# Fitting a minibinder to a charged site on a Nudix hydrolase

How does a small protein grip a surface crowded with charges? This site on a bacterial Nudix hydrolase domain-containing protein combines acidic side chains, an arginine-rich loop and scattered nonpolar groups. Water already suits the charged groups, so a binder must compensate for any water it displaces.

Target sequence: MVEKSHSPDWYNIALKVLVHNKEGQTLILKIPEQSDHAGYYDLPGGRINEDEFASDYEALLQRELDEEIGIDIKIAVNLDPVSFSRGSYFSRRRQKQIRVFYLLFKGEHESGEPIISDEHAGYEWVDLSTIALEDYFIDGMLEAVKRYCALRR

Starting minibinder, 92 residues: MTLKQKYLSIVARMGPFEALEYIKEEAKENPEFSSVLVEVLDAVVERVEKFSSGELKDDFYDQLIDFLEDILKENPGDPAYLEYYKKLLAAQ

All structures and outcomes here are computed, and none has been checked by experiment. Each mutant is made from, and compared with, the best design so far, called the incumbent. Edits always refer to the binder.

## 1. G15I

Problem: Binder loop residue G15 only grazes target D118. What does isoleucine do here?

Solution: The mutant comes out far ahead in the prediction, and G15I is carried forward. I15 rests against target P32, D118 and A121. Its branched hydrocarbon probably fills space that glycine leaves empty, outweighing some lost contacts at binder S52.

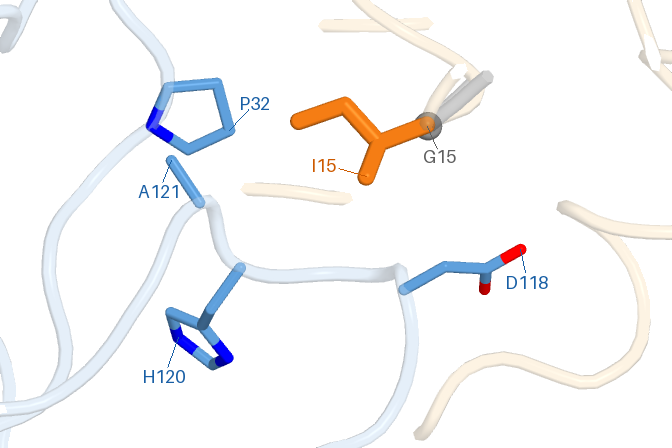
G15I, with the old residue in gray, the new in orange, and target P32, D118, H120 and A121 in blue. Dashes in these pictures mark polar contacts in a single prediction; the description keeps to bonds found in a majority of the models.

## 2. S52M

Problem: S52, in another binder loop, hydrogen-bonds to target E67. How does methionine compare?

Solution: The modelled interface deteriorates sharply. M52 lies against target E119, while the bond to E67 and binder F51's contact with E119 disappear. A small hydroxyl seems better suited to these carboxylates than a long nonpolar chain.

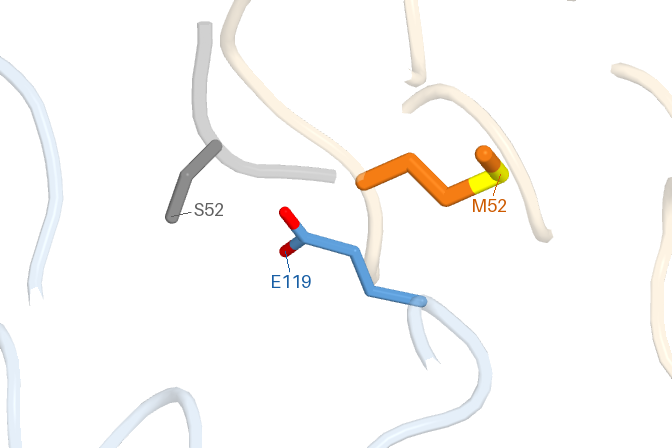
S52M beside target E119, with the old binder overlaid on the new pose.

## 3. I15S and F51Y

Problem: Binder I15 contacts target P32, D118 and A121, while binder loop residue F51 touches target D118 and E119. What if both positions carry hydroxyls?

Solution: The predicted loss is large. Y51 adds hydrogen bonds to target D118 and E119, but S15 hardly reaches D118. Lost isoleucine packing is the likelier cause, though this pair alone cannot establish that.

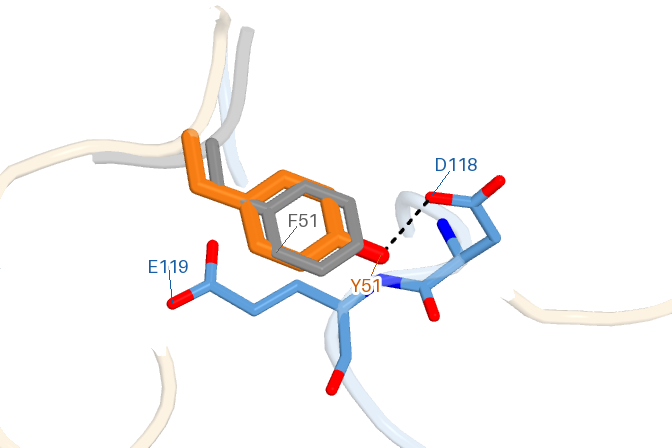
F51Y with target D118 and E119.

## 4. I15D and Q63T

Problem: Binder I15 covers the patch around target P32, and Q63, in binder helix 4, hydrogen-bonds to the backbone of target Q34. How do aspartate and threonine fare?

Solution: They rank far worse. D15 keeps only the P32 contact, and T63 finds no stable partner. Placing a carboxylate near target D118 may compound the lost packing and hydrogen bond.

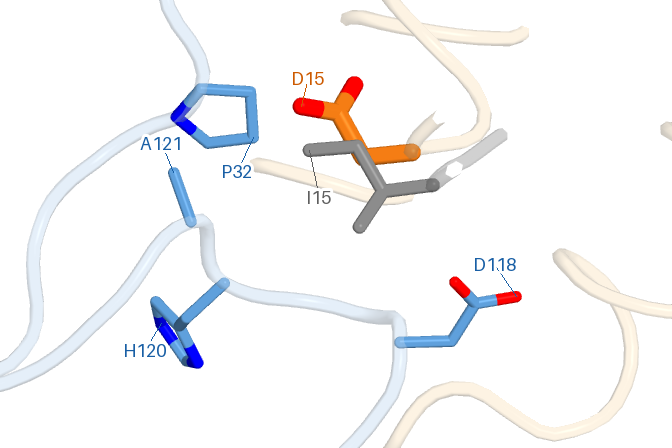
I15D with target P32, D118, H120 and A121.

## 5. F51L and G54L

Problem: Binder F51 touches target D118 and E119, and its loop neighbor G54 skims target R47 and Y89. What happens with leucine at both?

Solution: This mutant falls far behind in the prediction. L51 keeps only E119, and L54 meets target R47 and R94. Binder S52 trades its bond to target E67 for others, suggesting that the edits shift the loop unfavorably.

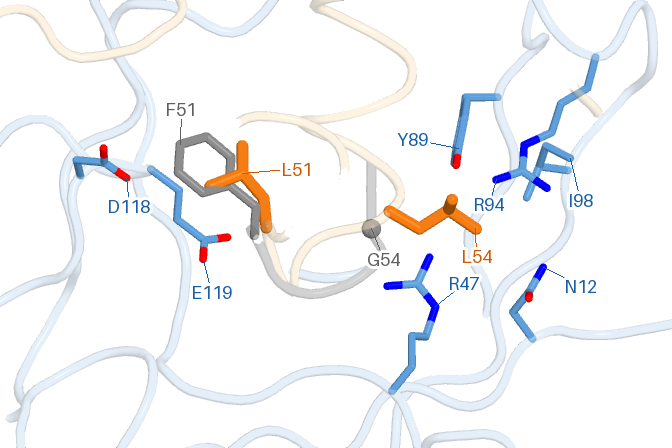
G54L and F51L with target residues including R47, Y89, R94, D118 and E119.

## 6. Y61L and Q92N

Problem: Y61, in binder helix 4, leans on target R93, and the binder's terminal Q92 hydrogen-bonds to the backbone of target R93 and R94. What follows from shrinking both?

Solution: The modelled interface improves, and both edits join the incumbent. L61 still contacts R93, while N92 scarcely does. Binder S52 regains its backbone bonds to target R47 and E119. The binder may settle more comfortably, but neither edit can be credited alone.

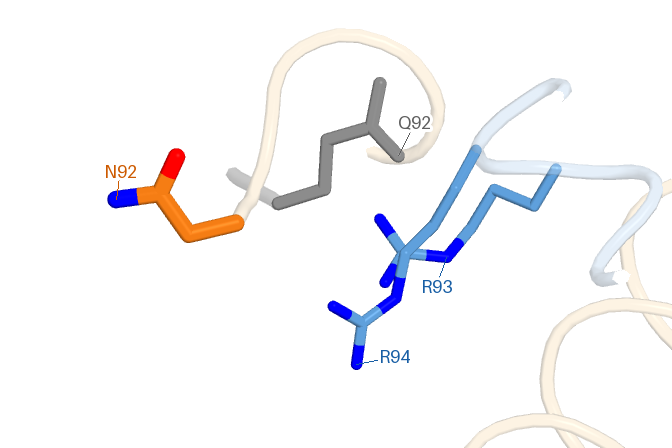
Q92N with target R93 and R94.

## 7. D58L

Problem: D58, in binder helix 4, hydrogen-bonds to target Y89 and forms a salt bridge with target R94. What does similarly shaped but uncharged leucine do?

Solution: It brings a large predicted loss. L58 nestles against target Y89 and I98, but nonpolar contact apparently cannot replace the carboxylate's polar bonds beside the arginine-rich loop.

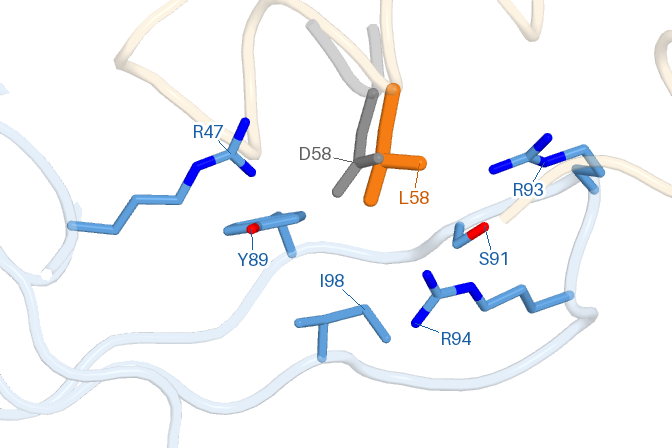
D58L with target residues including Y89, R94 and I98.

## 8. E18H and D62T

Problem: E18, in binder helix 2, brushes target Q34. D62, in helix 4, hydrogen-bonds to target S91 and the backbone of target R92 and R93. How do histidine and threonine compare?

Solution: The mutant ranks far worse. It cannot be placed reliably on the target, so its contacts are unknown. Losing D62's hold on the loop is a plausible cause, though E18H may contribute.

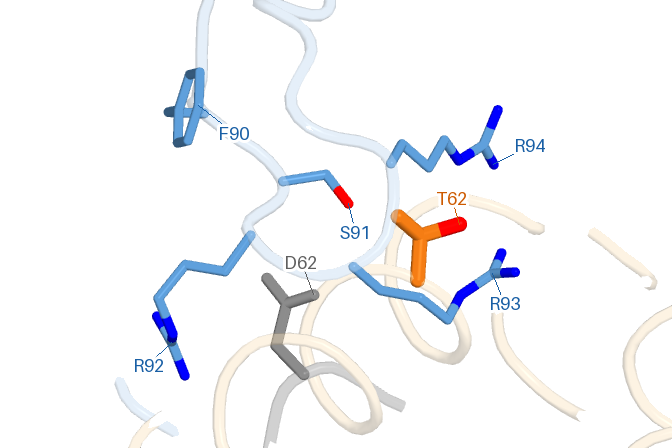
D62T near target F90 through R94, with the mutant overlaid on the earlier pose.

## 9. R47K and E55V

Problem: The binder's own R47, in helix 3, forms a salt bridge with target D118. E55, in helix 4, hydrogen-bonds to target H37 and touches target Y89. What do lysine and valine change?

Solution: The prediction is about level, so the incumbent stays. K47 preserves the salt bridge, and V55 touches both H37 and Y89. The hydrogen bond to H37 appears dispensable.

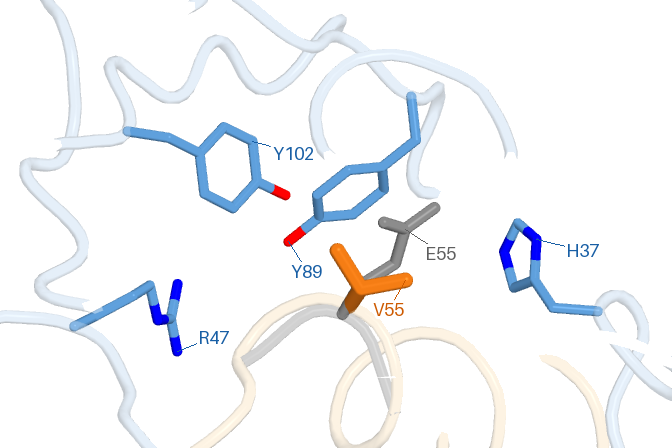
E55V with target H37, R47, Y89 and Y102.

## 10. F51Y

Problem: Binder F51 now rests on target E119. What does tyrosine do as the only edit?

Solution: The ranking hardly moves, and F51 is retained. Y51 makes the same contact, so either ring seems acceptable. This points to I15S as the main liability in mutant 3, although the incumbent has since changed.

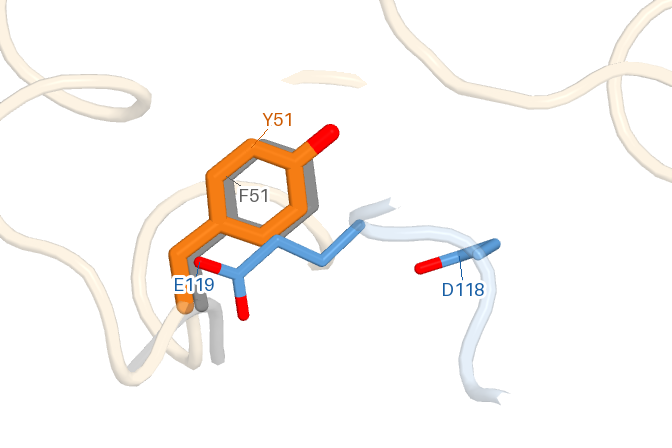
F51Y beside target D118 and E119.

## 11. S52F and D66Q

Problem: Binder S52 hydrogen-bonds to target R47, E67, E68 and E119, while D66, in helix 4, pairs with target R92. What comes of adding a ring at one and removing the charge at the other?

Solution: The pair lands far behind in the prediction, with no trustworthy placement from which to read contacts. Phenylalanine may crowd the acidic cluster, and glutamine cannot form a salt bridge. Either could matter.

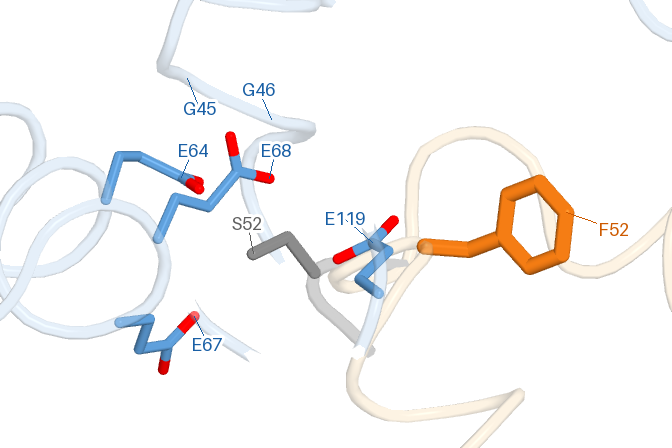
S52F near target E64, E67, E68 and E119, with the mutant overlaid on the earlier pose.

## 12. D59E and K86Q

Problem: D59, in binder helix 4, hydrogen-bonds to target S35 and the backbone of target D36, close to that residue's negative charge. K86, in helix 5, has no lasting target contact. How do a longer acid and a neutral amide fare?

Solution: The result is a predicted gain, and both edits are kept. E59 retains those bonds and the nearby like charge, while Q86 stays out of steady contact. The contacts do not explain the gain.

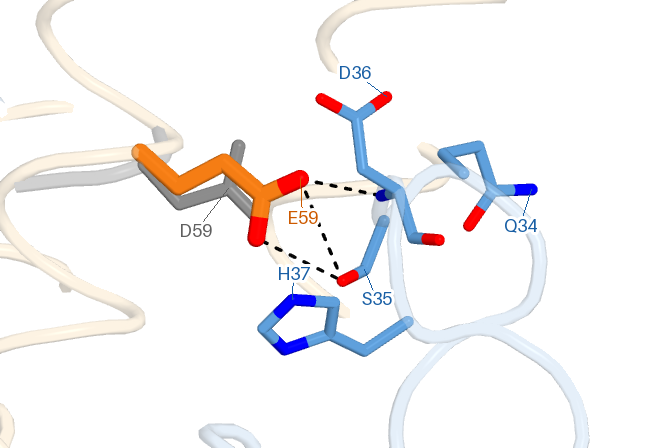
D59E with target Q34, S35, D36 and H37.

## 13. R47Y and E55D

Problem: Binder R47 pairs with target D118, and binder E55 lies against target Y89. What happens with tyrosine and a shorter acid?

Solution: The modelled interface deteriorates greatly. Y47 hydrogen-bonds to D118, while D55 leaves Y89 to bond with target R47 and Y102. Binder L88 and A91 also lose backbone bonds to target R93. Mutant 9 preserves both the positive charge and the Y89 packing, so losing either may be the cost here.

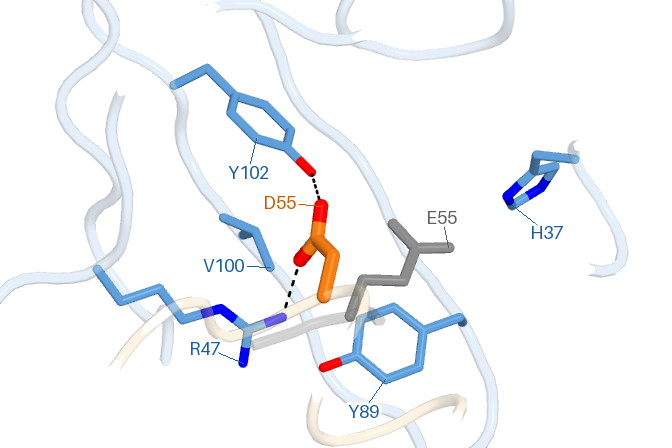
E55D with target residues including R47, Y89 and Y102.

## 14. E21V

Problem: E21, in binder helix 2, sits against target Q34. Does valine make a difference?

Solution: The two designs rank about equally, and E21 stays. V21 also touches Q34, suggesting that this contact needs no charge.

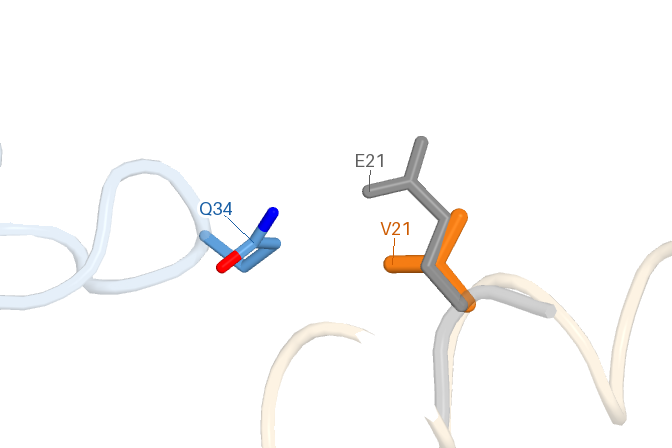
E21V with target Q34.

## 15. F51H and S52W

Problem: Binder F51 touches target E119, and binder S52 bonds to target R47, E67 and E119. How does the loop respond to histidine and tryptophan?

Solution: The mutant comes out behind in the prediction. H51 has no consistent partner, and W52 engages target D118 and E119 in place of serine's network. Binder S53 also loses its backbone bond to E119. The indole is probably too bulky to sit where serine does.

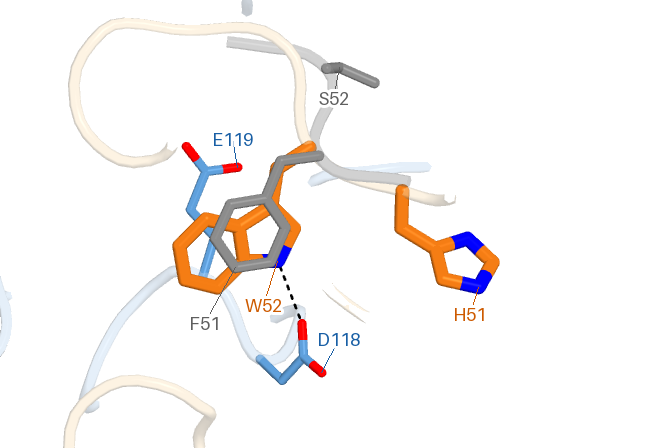
S52W and F51H with target D118 and E119, the old binder overlaid on the new pose.

## 16. I15A and E59I

Problem: Binder I15 contacts target P32, D118 and A121, and binder E59 hydrogen-bonds to target S35 and D36. What do alanine and isoleucine bring?

Solution: A large predicted loss follows. A15 only skims D118, and I59 touches S35 and D36 without hydrogen bonds. Alanine, like glycine and serine, seems too small for its patch, though E59I may share the blame.

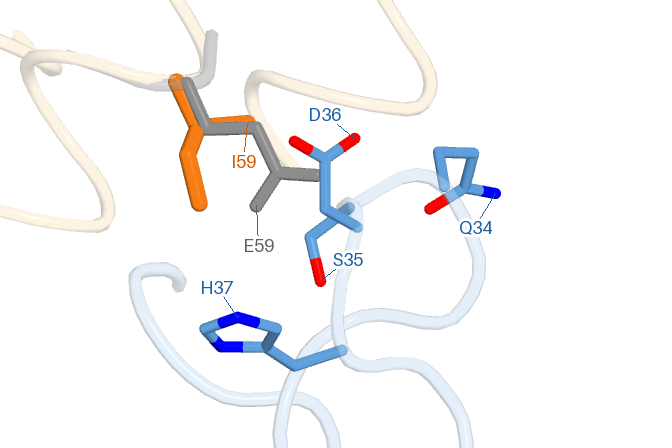
E59I with target Q34, S35, D36 and H37.

## 17. L61P and A91V

Problem: Binder L61 leans on target R93, which also hydrogen-bonds to the backbone of A91 in the binder's tail. What is the effect of proline and valine?

Solution: The mutant ranks far worse. P61 still touches R93, but V91 barely reaches it, and binder L88 loses its bond there too. Proline lacks a backbone NH and may distort helix 4, although its effect is not isolated.

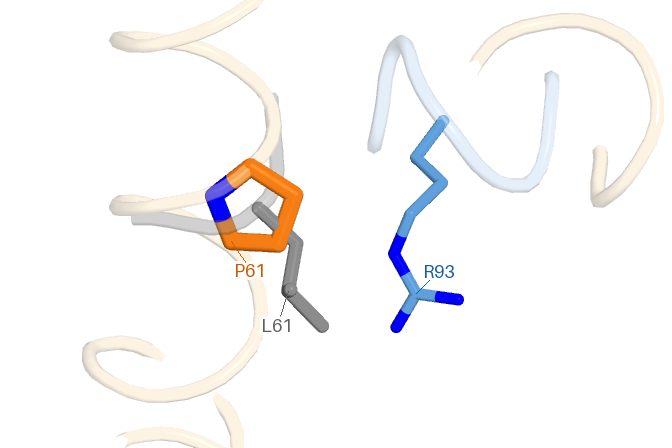
L61P with target R93.

## What this target wants

The best design is mutant 12, carrying G15I, D59E, Y61L, K86Q and Q92N. It ranks far better than the start, and its interface is predicted with confidence.

Final sequence: MTLKQKYLSIVARMIPFEALEYIKEEAKENPEFSSVLVEVLDAVVERVEKFSSGELKDEFLDQLIDFLEDILKENPGDPAYLEYYQKLLAAN

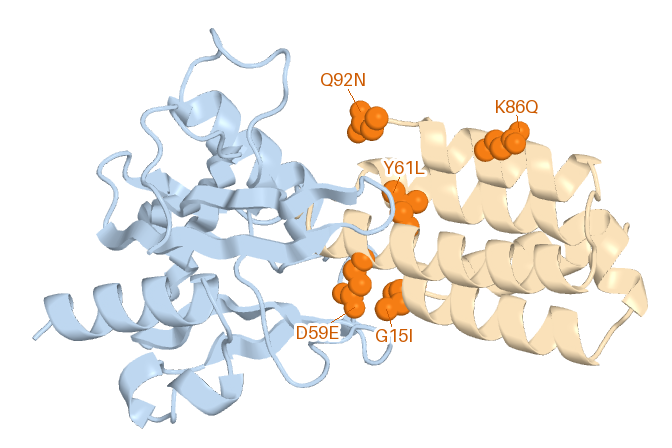
The final complex, with the target in pale blue, the binder in pale orange and side chains changed from the start as orange spheres.

The predictions favor a substantial nonpolar side chain at binder position 15, against target P32, D118 and A121, and a small hydrogen-bonding serine at 52, among the target's glutamates. They also favor aspartate at binder position 58, facing target Y89 and R94. Each of these preferences is supported by a single-edit mutant.

Paired edits suggest, less firmly, keeping binder D62 and D66 against the arginine-rich loop, a positive charge at 47, a hydrogen-bonding residue at 59 and a helix-friendly one at 61. Binder position 51 accepts phenylalanine or tyrosine, while 21 and 55 tolerate valine.

The modelled results argue against small or acidic residues at binder position 15, bulk at 52 and possibly 54, proline in helix 4, and removing the acids that face the target's arginine-rich loop. New contacts often fail to make up for those an edit displaces.